# Reading a minibinder interface on a VPS37 domain

A histidine sits on a helical face of the target, flanked by tyrosines, leucines and basic side chains. Its ring can both pack against carbon and form hydrogen bonds. The target is a VPS37 C-terminal domain-containing protein from Pentapetalae, and the binder is an 84-residue minibinder that meets it with helices 1 and 3.

Target sequence: MELRNQCRIIRTTELAAAQERLNELERQKMETLKFYSPASLLHRLQEAMNKTEEESESLHRQLLDREIDIGAFVQKYKKLRTTYHRRALTHLAVKTSLTG

Starting binder: MRRNKLRRALLAIDELLDLIEHAKNVSDLRNVLQIVGQLIDDVDDDDDDEARFLRSELQEIPSVIRAIIRRFREERRRRRRRRA

Predicted structure:
């Protein structure tokens, strides 16, 4: 009689502990999926593209203020715009997959 | 605008940036400015995100070219002043 009740209590306790661990693993999984979700990727891509636009504006100002020579400006500007174009195409591909 | 059309247009813009990099004088830059103007006129009036993005990219290039032309002219003026 007593032994049967102890087995039942142990099983219930172990089930509850397993349930808590599963819930924590699901929470960690959901946090990870949110970070790599399409919406999060779009946000991070947009932030990177905004930063690139700020850098382009700074380069343009440096050119006008003669703080950078013409050759250096063109090389840096070309690199910034090429990176921006690559990120914009990626952003569009992710956005299209969400609406498609 | 289809993604392949946008990709080809952005590659053309990257080629324009190469032309700007290799420009030797104001005349070269004015030629690039005219090419950019033709591309701006040819861009679809569609209101989708791809068309708006392409228009935005093309419209920045004339500003950059004019700033470079201004620098070439300022440098020429300084060289004449130093020799006088």
């Amino acid at each position: 009689m007593e032994l049967r009740n102890q087995c039942r209590i142990i099983r219930t306790t172990e089930l509850a502990a397993a349930q808590e661990r599963l819930n924590e693993l699901e929470r960690q999984k959901m946090e990870t999926l949110k970070f790599y979700s399409p919406a999060s990727l779009l946000h991070r891509l947009q932030e990177a593209m905004n930063k690139t636009e700020e850098e382009s504006e700074s380069l343009h100002r440096q050119l006008l203020d003669r703080e950078i020579d013409i050759g250096a400006f063109v090389q840096k500007y070309k690199k910034l715009r090429t990176t921006y174009h690559r990120r914009a195409l990626t952003h569009l591909a992710v956005k299209t997959s969400l609406t498609g | 605008m289809r993604r392949n059309k946008l990709r080809r247009a952005l590659l053309a813009i990257d080629e324009l940036l190469d032309l700007i990099e290799h420009a030797k004088n104001v005349s070269d830059l004015r030629n690039v400015l005219q090419i950019v103007g033709q591309l701006i006129d040819d861009v679809d009036d569609d209101d989708d995100d791809e068309a708006r993005f392409l228009r935005s990219e093309l419209q920045e290039i004339p500003s950059v070219i004019r700033a470079i032309i201004r620098r070439f002219r300022e440098e020429r003026r300084r060289r004449r002043r130093r020799r006088a």

All structures and effects here are computed by a model, not measured. Each round makes substitutions in the reference, the best binder so far, and compares the result with it.

## The aromatic patch and its flanks

Round 1. What does p.Leu10Ser + p.Val64Met do, with one substitution in each contacting helix?

Prediction: The pair greatly impairs binding. In the reference, binder Leu10 rests on target His85 and Leu89, and binder Val64 on target Phe73 and Tyr77. The variant cannot be placed reliably, so no new contacts can explain the result.

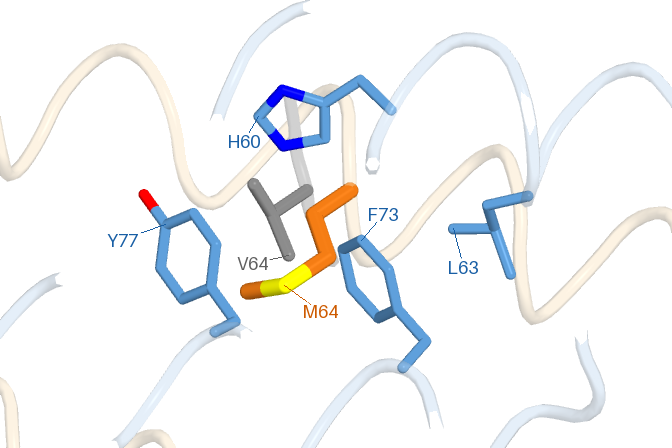
Binder p.Val64Met near target His60, Leu63, Phe73 and Tyr77, with the old side chain gray, the new one orange and target residues blue. These views use one predicted model apiece and draw its polar contacts as dashes; the text counts only contacts that most of the models share.

Round 2. How does p.Val64Leu fare by itself in helix 3?

Prediction: Binding is greatly impaired. Leucine still meets target Phe73 and Tyr77, but binder Ile68 loses its contact with Phe73. Leucine branches farther from the backbone than valine, and that shape may disturb the neighbouring packing.

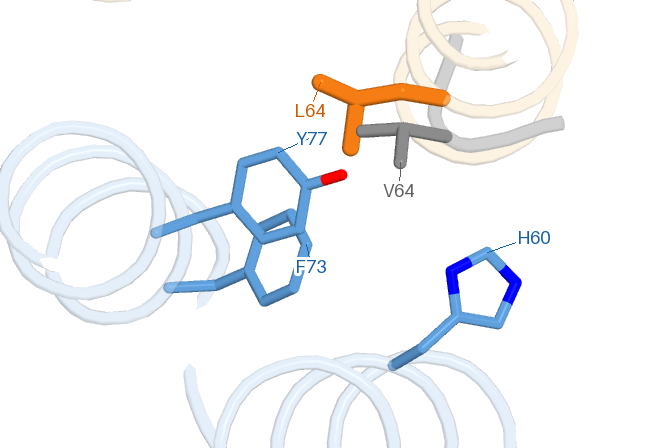
Binder p.Val64Leu beside target His60, Phe73 and Tyr77.

Round 3. What follows from p.Glu21Asp + p.Glu74Pro?

Prediction: Together they impair binding. The shorter Asp21 keeps both the packing on target Val74 and the salt bridge to target Lys78. Pro74 gives up a salt bridge to target Arg66 and may distort helix 3, making it the likelier cause.

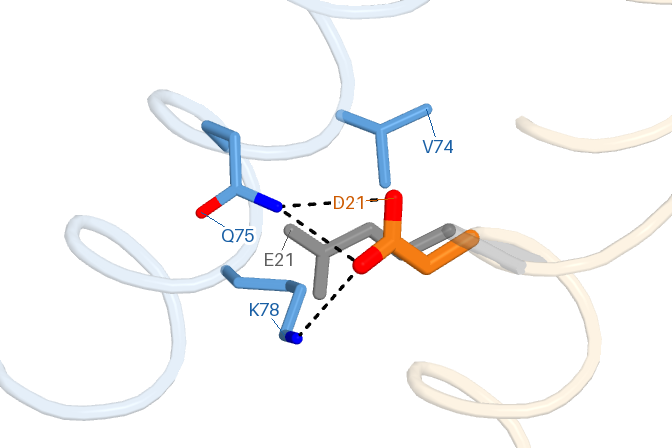
Binder p.Glu21Asp beside target Val74, Gln75 and Lys78.

## The central face and the arginine loop

Round 4. What happens in helix 1 with p.Leu10Ser + p.Asp18Thr?

Prediction: This combination impairs binding. Ser10 trades packing on target His85 and Leu89 for hydrogen bonds to target Arg81, while Thr18 reduces a salt bridge with target Lys78 to a hydrogen bond. Binder Ile13 and Asp14 also move from His85 to Arg81, suggesting that the helix shifts.

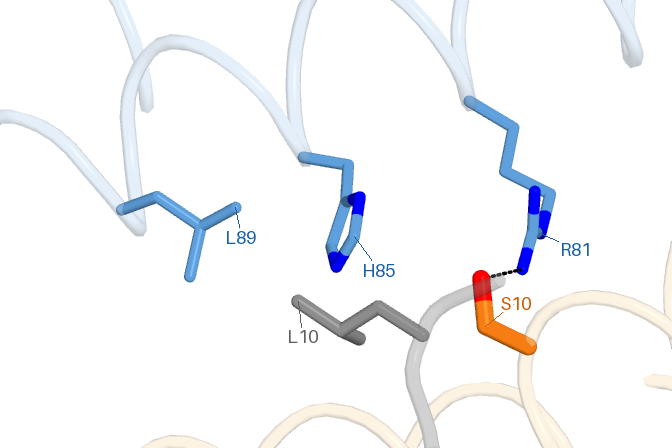
Binder p.Leu10Ser with target Arg81, His85 and Leu89.

Round 5. What is the effect of p.Leu6Lys, early in helix 1?

Prediction: The lysine impairs binding. Binder Leu6 lies against target Leu89, whereas Lys6 finds no lasting partner. Its charged tip probably favors water over this nonpolar surface.

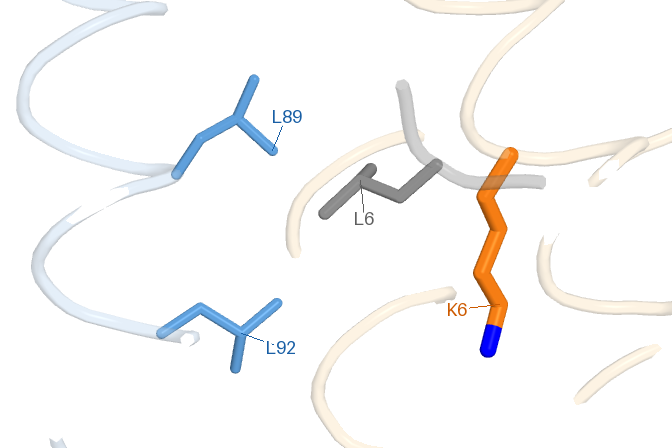
Binder p.Leu6Lys near target Leu89 and Leu92.

Round 6. How does the binder respond to p.Leu10Ile + p.Arg71Ile?

Prediction: Binding is severely impaired. Besides touching target Leu63, Arg66 and Ile70, binder Arg71 hydrogen-bonds to the backbone of target Leu63 and Ile68, which an isoleucine side chain cannot do. The variant's placement is too uncertain to show whether this or the reshaping at position 10 is responsible.

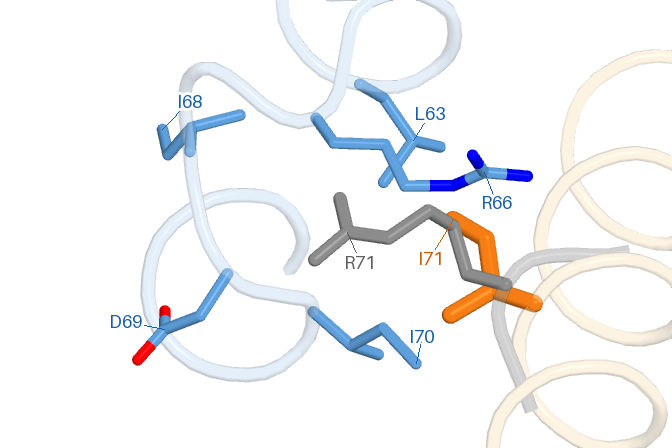
Binder p.Arg71Ile near target Leu63, Arg66, Ile68, Asp69 and Ile70.

Round 7. What comes of p.Arg78His, late in helix 3?

Prediction: Binding is essentially unchanged, and the reference stays. Binder Arg78 leans on target Arg66 despite their like charges, while His78 makes no steady contact. Lost packing and relieved repulsion may cancel, or both may matter little.

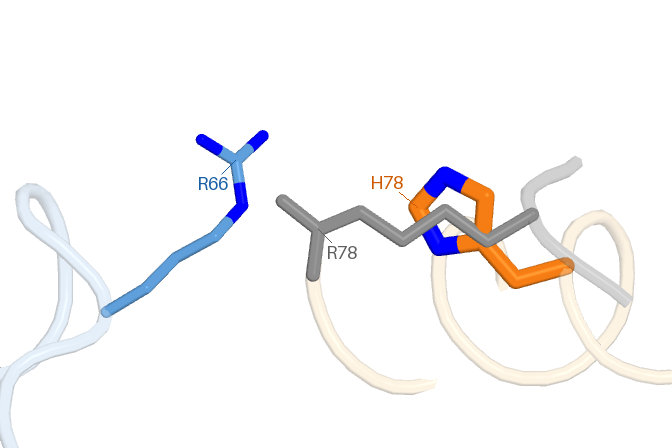
Binder p.Arg78His near target Arg66.

Round 8. What does p.Leu17Asp do in helix 1?

Prediction: It impairs binding. Binder Leu17 lies across target Tyr77, Lys78 and Arg81; aspartate keeps only Arg81, adding a salt bridge. Binder Ile20 also leaves target Val74, and binder Glu21 loses its bridge to Lys78. Basic residues have long carbon stems, and covering them appears more valuable here than the new charge pair.

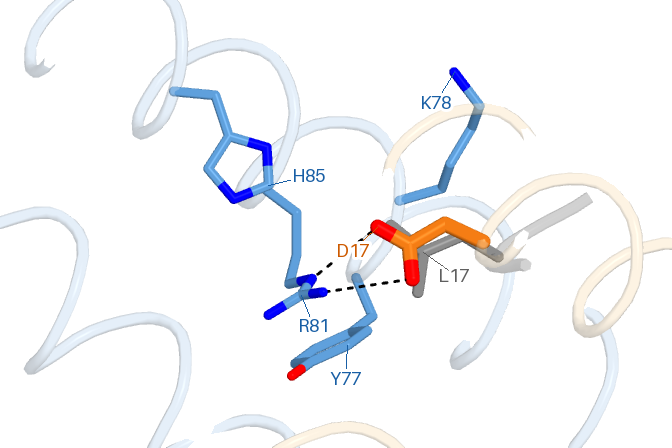
Binder p.Leu17Asp among target Tyr77, Lys78, Arg81 and His85.

Round 9. Where does p.Leu10Val + p.Glu60Ile lead?

Prediction: The result is impaired binding. Val10 still reaches target His85 and Leu89, and Ile60 only grazes target Tyr77, as the glutamate does. Binder Glu57 loses packing on target Tyr84, but binder Leu6 and Ala67 gain contacts, so the explanation is unclear.

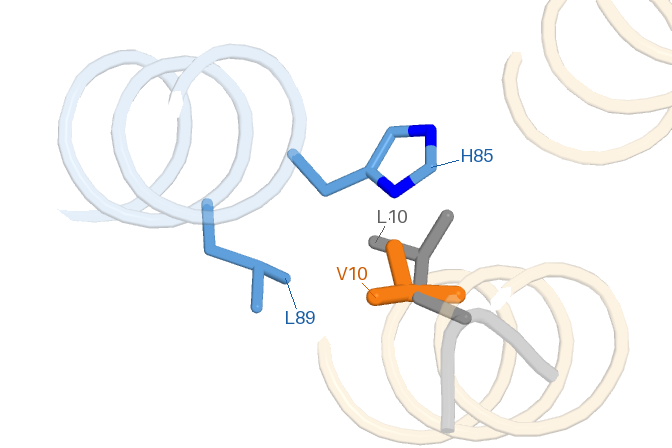
Binder p.Leu10Val beside target His85 and Leu89.

Round 10. And what of p.Leu6Val + p.Ile13Val?

Prediction: These two sharply impair binding. Val6 hardly reaches target Leu89, and Val13 loses the isoleucine's contact with target His85. Binder Asp14 also loses its hydrogen bond to His85, and binder Ile20 its packing on target Val74. Each side chain is just one carbon smaller, yet together they seem to loosen much of helix 1.

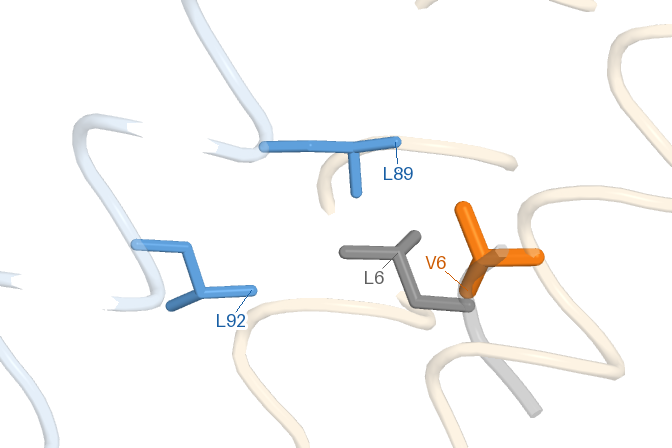
Binder p.Leu6Val near target Leu89 and Leu92.

## The rims of the site

Round 11. What changes with p.Arg3Leu + p.Asp49Glu, near the starts of helices 1 and 3?

Prediction: The pair improves binding and becomes the reference. Binder Arg3 only brushes target Ala93, whereas Leu3 settles on it and on target Leu92. The longer Glu49 keeps the salt bridge to target Lys95 and also touches Leu92. Either could help by covering this nonpolar edge.

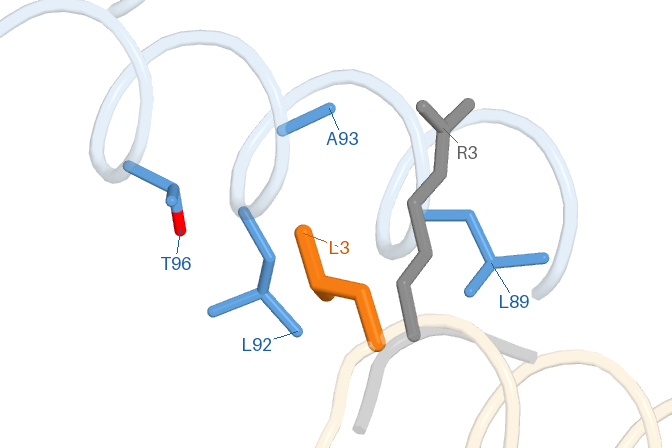
Binder p.Arg3Leu near target Leu89, Leu92, Ala93 and Thr96.

Round 12. What does p.Ala67Ser bring to helix 3?

Prediction: Binding improves, and the serine is carried forward. Binder Ala67 packs against target Leu63; Ser67 instead touches target His60 and hydrogen-bonds to it. The hydroxyl probably helps by supplying a polar partner with little added bulk.

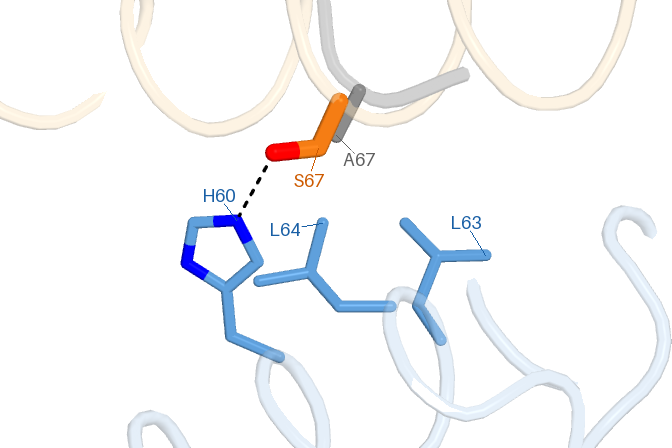
Binder p.Ala67Ser beside target His60, Leu63 and Leu64.

## Along both contacting helices

Round 13. How does p.Leu10Phe + p.Glu21Pro fare?

Prediction: It greatly impairs binding. Phe10 retains target His85 and Leu89, and Pro21 retains target Val74 but not the salt bridge to target Lys78. Farther off, binder Glu49 loses target Leu92 and Lys95, and binder Phe53 loses target Tyr84. The bulky ring or the helix-straining proline could be displacing the binder.

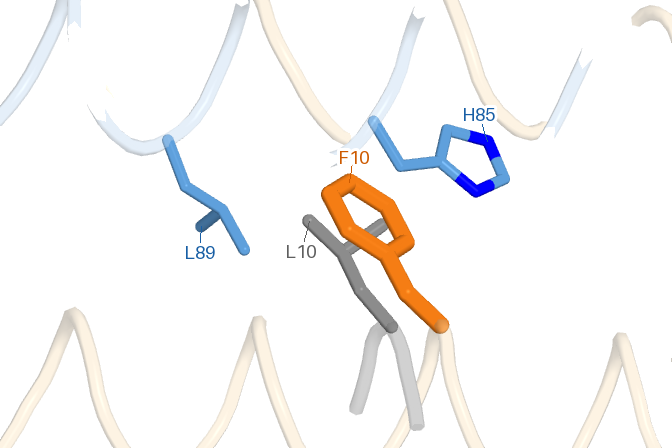
Binder p.Leu10Phe beside target His85 and Leu89.

Round 14. What results from p.Leu10Ala + p.Asp14Val, a helical turn apart?

Prediction: Binding is heavily impaired. Ala10 keeps target Leu89 but no longer reaches target His85. Val14 cannot form the aspartate's hydrogen bond to that ring and only skims target Thr82. The histidine thus loses both a nonpolar and a polar partner, a plausible cause.

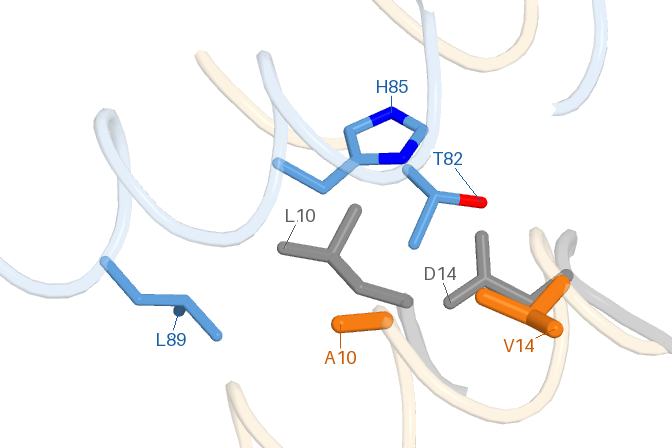
Binder p.Leu10Ala + p.Asp14Val near target Thr82, His85 and Leu89.

Round 15. What is the effect of p.Leu6Gln + p.Arg71Ile?

Prediction: Together they strongly impair binding. Polar Gln6 leaves target Leu89, as does binder Arg7. Ile71 still touches target Leu63 and Arg66 but loses target Ile70 and both backbone hydrogen bonds. Both ends of the interface give up contacts, and their shares cannot be separated.

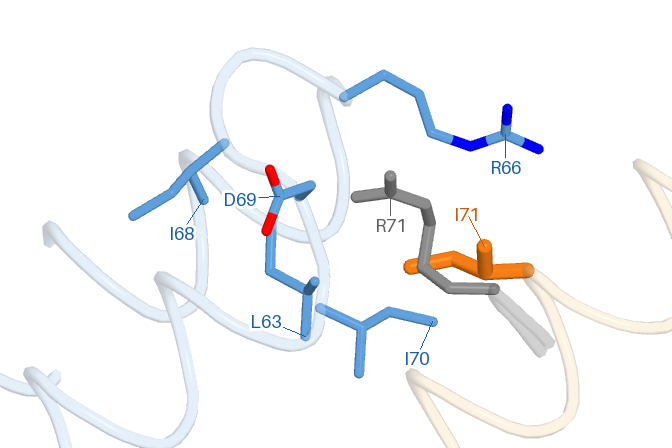
Binder p.Arg71Ile with target Leu63, Arg66, Ile68, Asp69 and Ile70.

Round 16. What happens with p.Arg7Tyr + p.Arg71Asn?

Prediction: This pair impairs binding. Tyr7 rests on target Leu89, as the arginine does. Asn71 keeps the hydrogen bond to the backbone of target Leu63 and adds one to target Arg66, but misses the backbone of target Ile68. Arginine's reach may be needed to span this loop, though the tyrosine could also contribute.

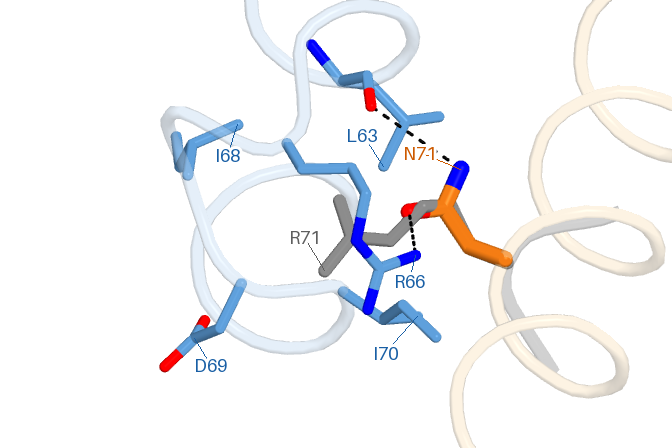
Binder p.Arg71Asn with target Leu63, Arg66, Ile68, Asp69 and Ile70.

Round 17. What does p.Leu3Lys + p.Phe72Ile do?

Prediction: Binding stays about level, and neither substitution is kept. Lys3 touches target Leu92, presumably with its carbon stem, instead of target Ala93. Ile72 only grazes target Ile70, on which the phenylalanine packs. Both positions seem tolerant, unless opposing effects cancel.

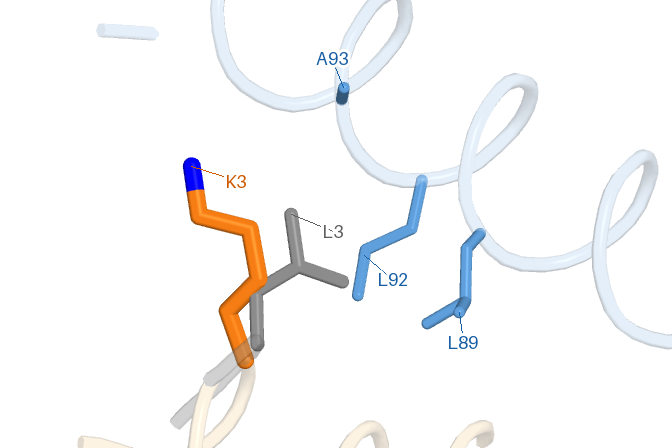
Binder p.Leu3Lys near target Leu89, Leu92 and Ala93.

Round 18. What follows from p.Asp14Glu + p.Val64Ile?

Prediction: The pair improves binding and becomes the reference. Glu14 keeps the hydrogen bond to target His85, adds packing on it and on target Thr82, and reaches target Arg86 for a salt bridge. Ile64 retains target Phe73 and Tyr77 and adds target His60. Unlike leucine or methionine, it preserves valine's branch next to the backbone, which may suit this patch. Either substitution, or both, could supply the gain.

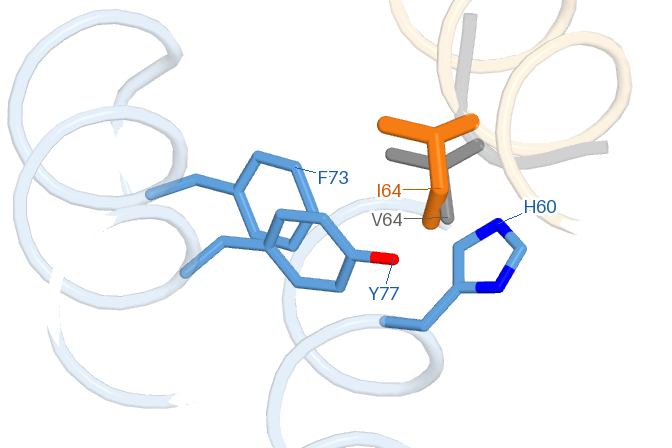
Binder p.Val64Ile beside target His60, Phe73 and Tyr77.

## The whole interface

The best design carries p.Arg3Leu + p.Asp14Glu + p.Asp49Glu + p.Val64Ile + p.Ala67Ser. It is predicted to bind far better than the starting design, with a confidently modelled interface.

Final binder: MRLNKLRRALLAIEELLDLIEHAKNVSDLRNVLQIVGQLIDDVDDDDDEEARFLRSELQEIPSIIRSIIRRFREERRRRRRRRA

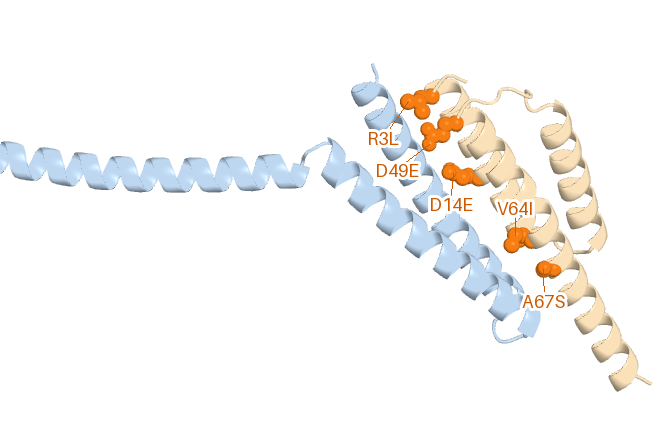
The final complex, with the target pale blue, the binder pale orange and side chains that differ from the start as orange spheres.

On helix 1, the predictions favor a full-sized nonpolar stripe: Leu6 on target Leu89, Leu10 and Ile13 on target His85, and Leu17 across target Tyr77, Lys78 and Arg81. Single substitutions support positions 6 and 17. Every variant at position 10 fares worse, but always alongside another change.

On helix 3, they favor a beta-branched residue at position 64 against target Phe73 and Tyr77, a small hydroxyl at 67 for target His60, and arginine at 71 for the backbone of target Leu63 and Ile68.

Around this core, the best model pairs binder acids with target bases: Glu14 with Arg86, Asp18 and Glu21 with Lys78, Glu49 with Lys95, Glu57 with Arg81, and Glu74 with Arg66. Binder positions 3, 72 and 78 appear more forgiving.

The predictions argue against charged or smaller residues in the nonpolar stripe, leucine at position 64 and, less certainly, proline in the contacting helices. They favor modest extensions that keep an existing contact while reaching another.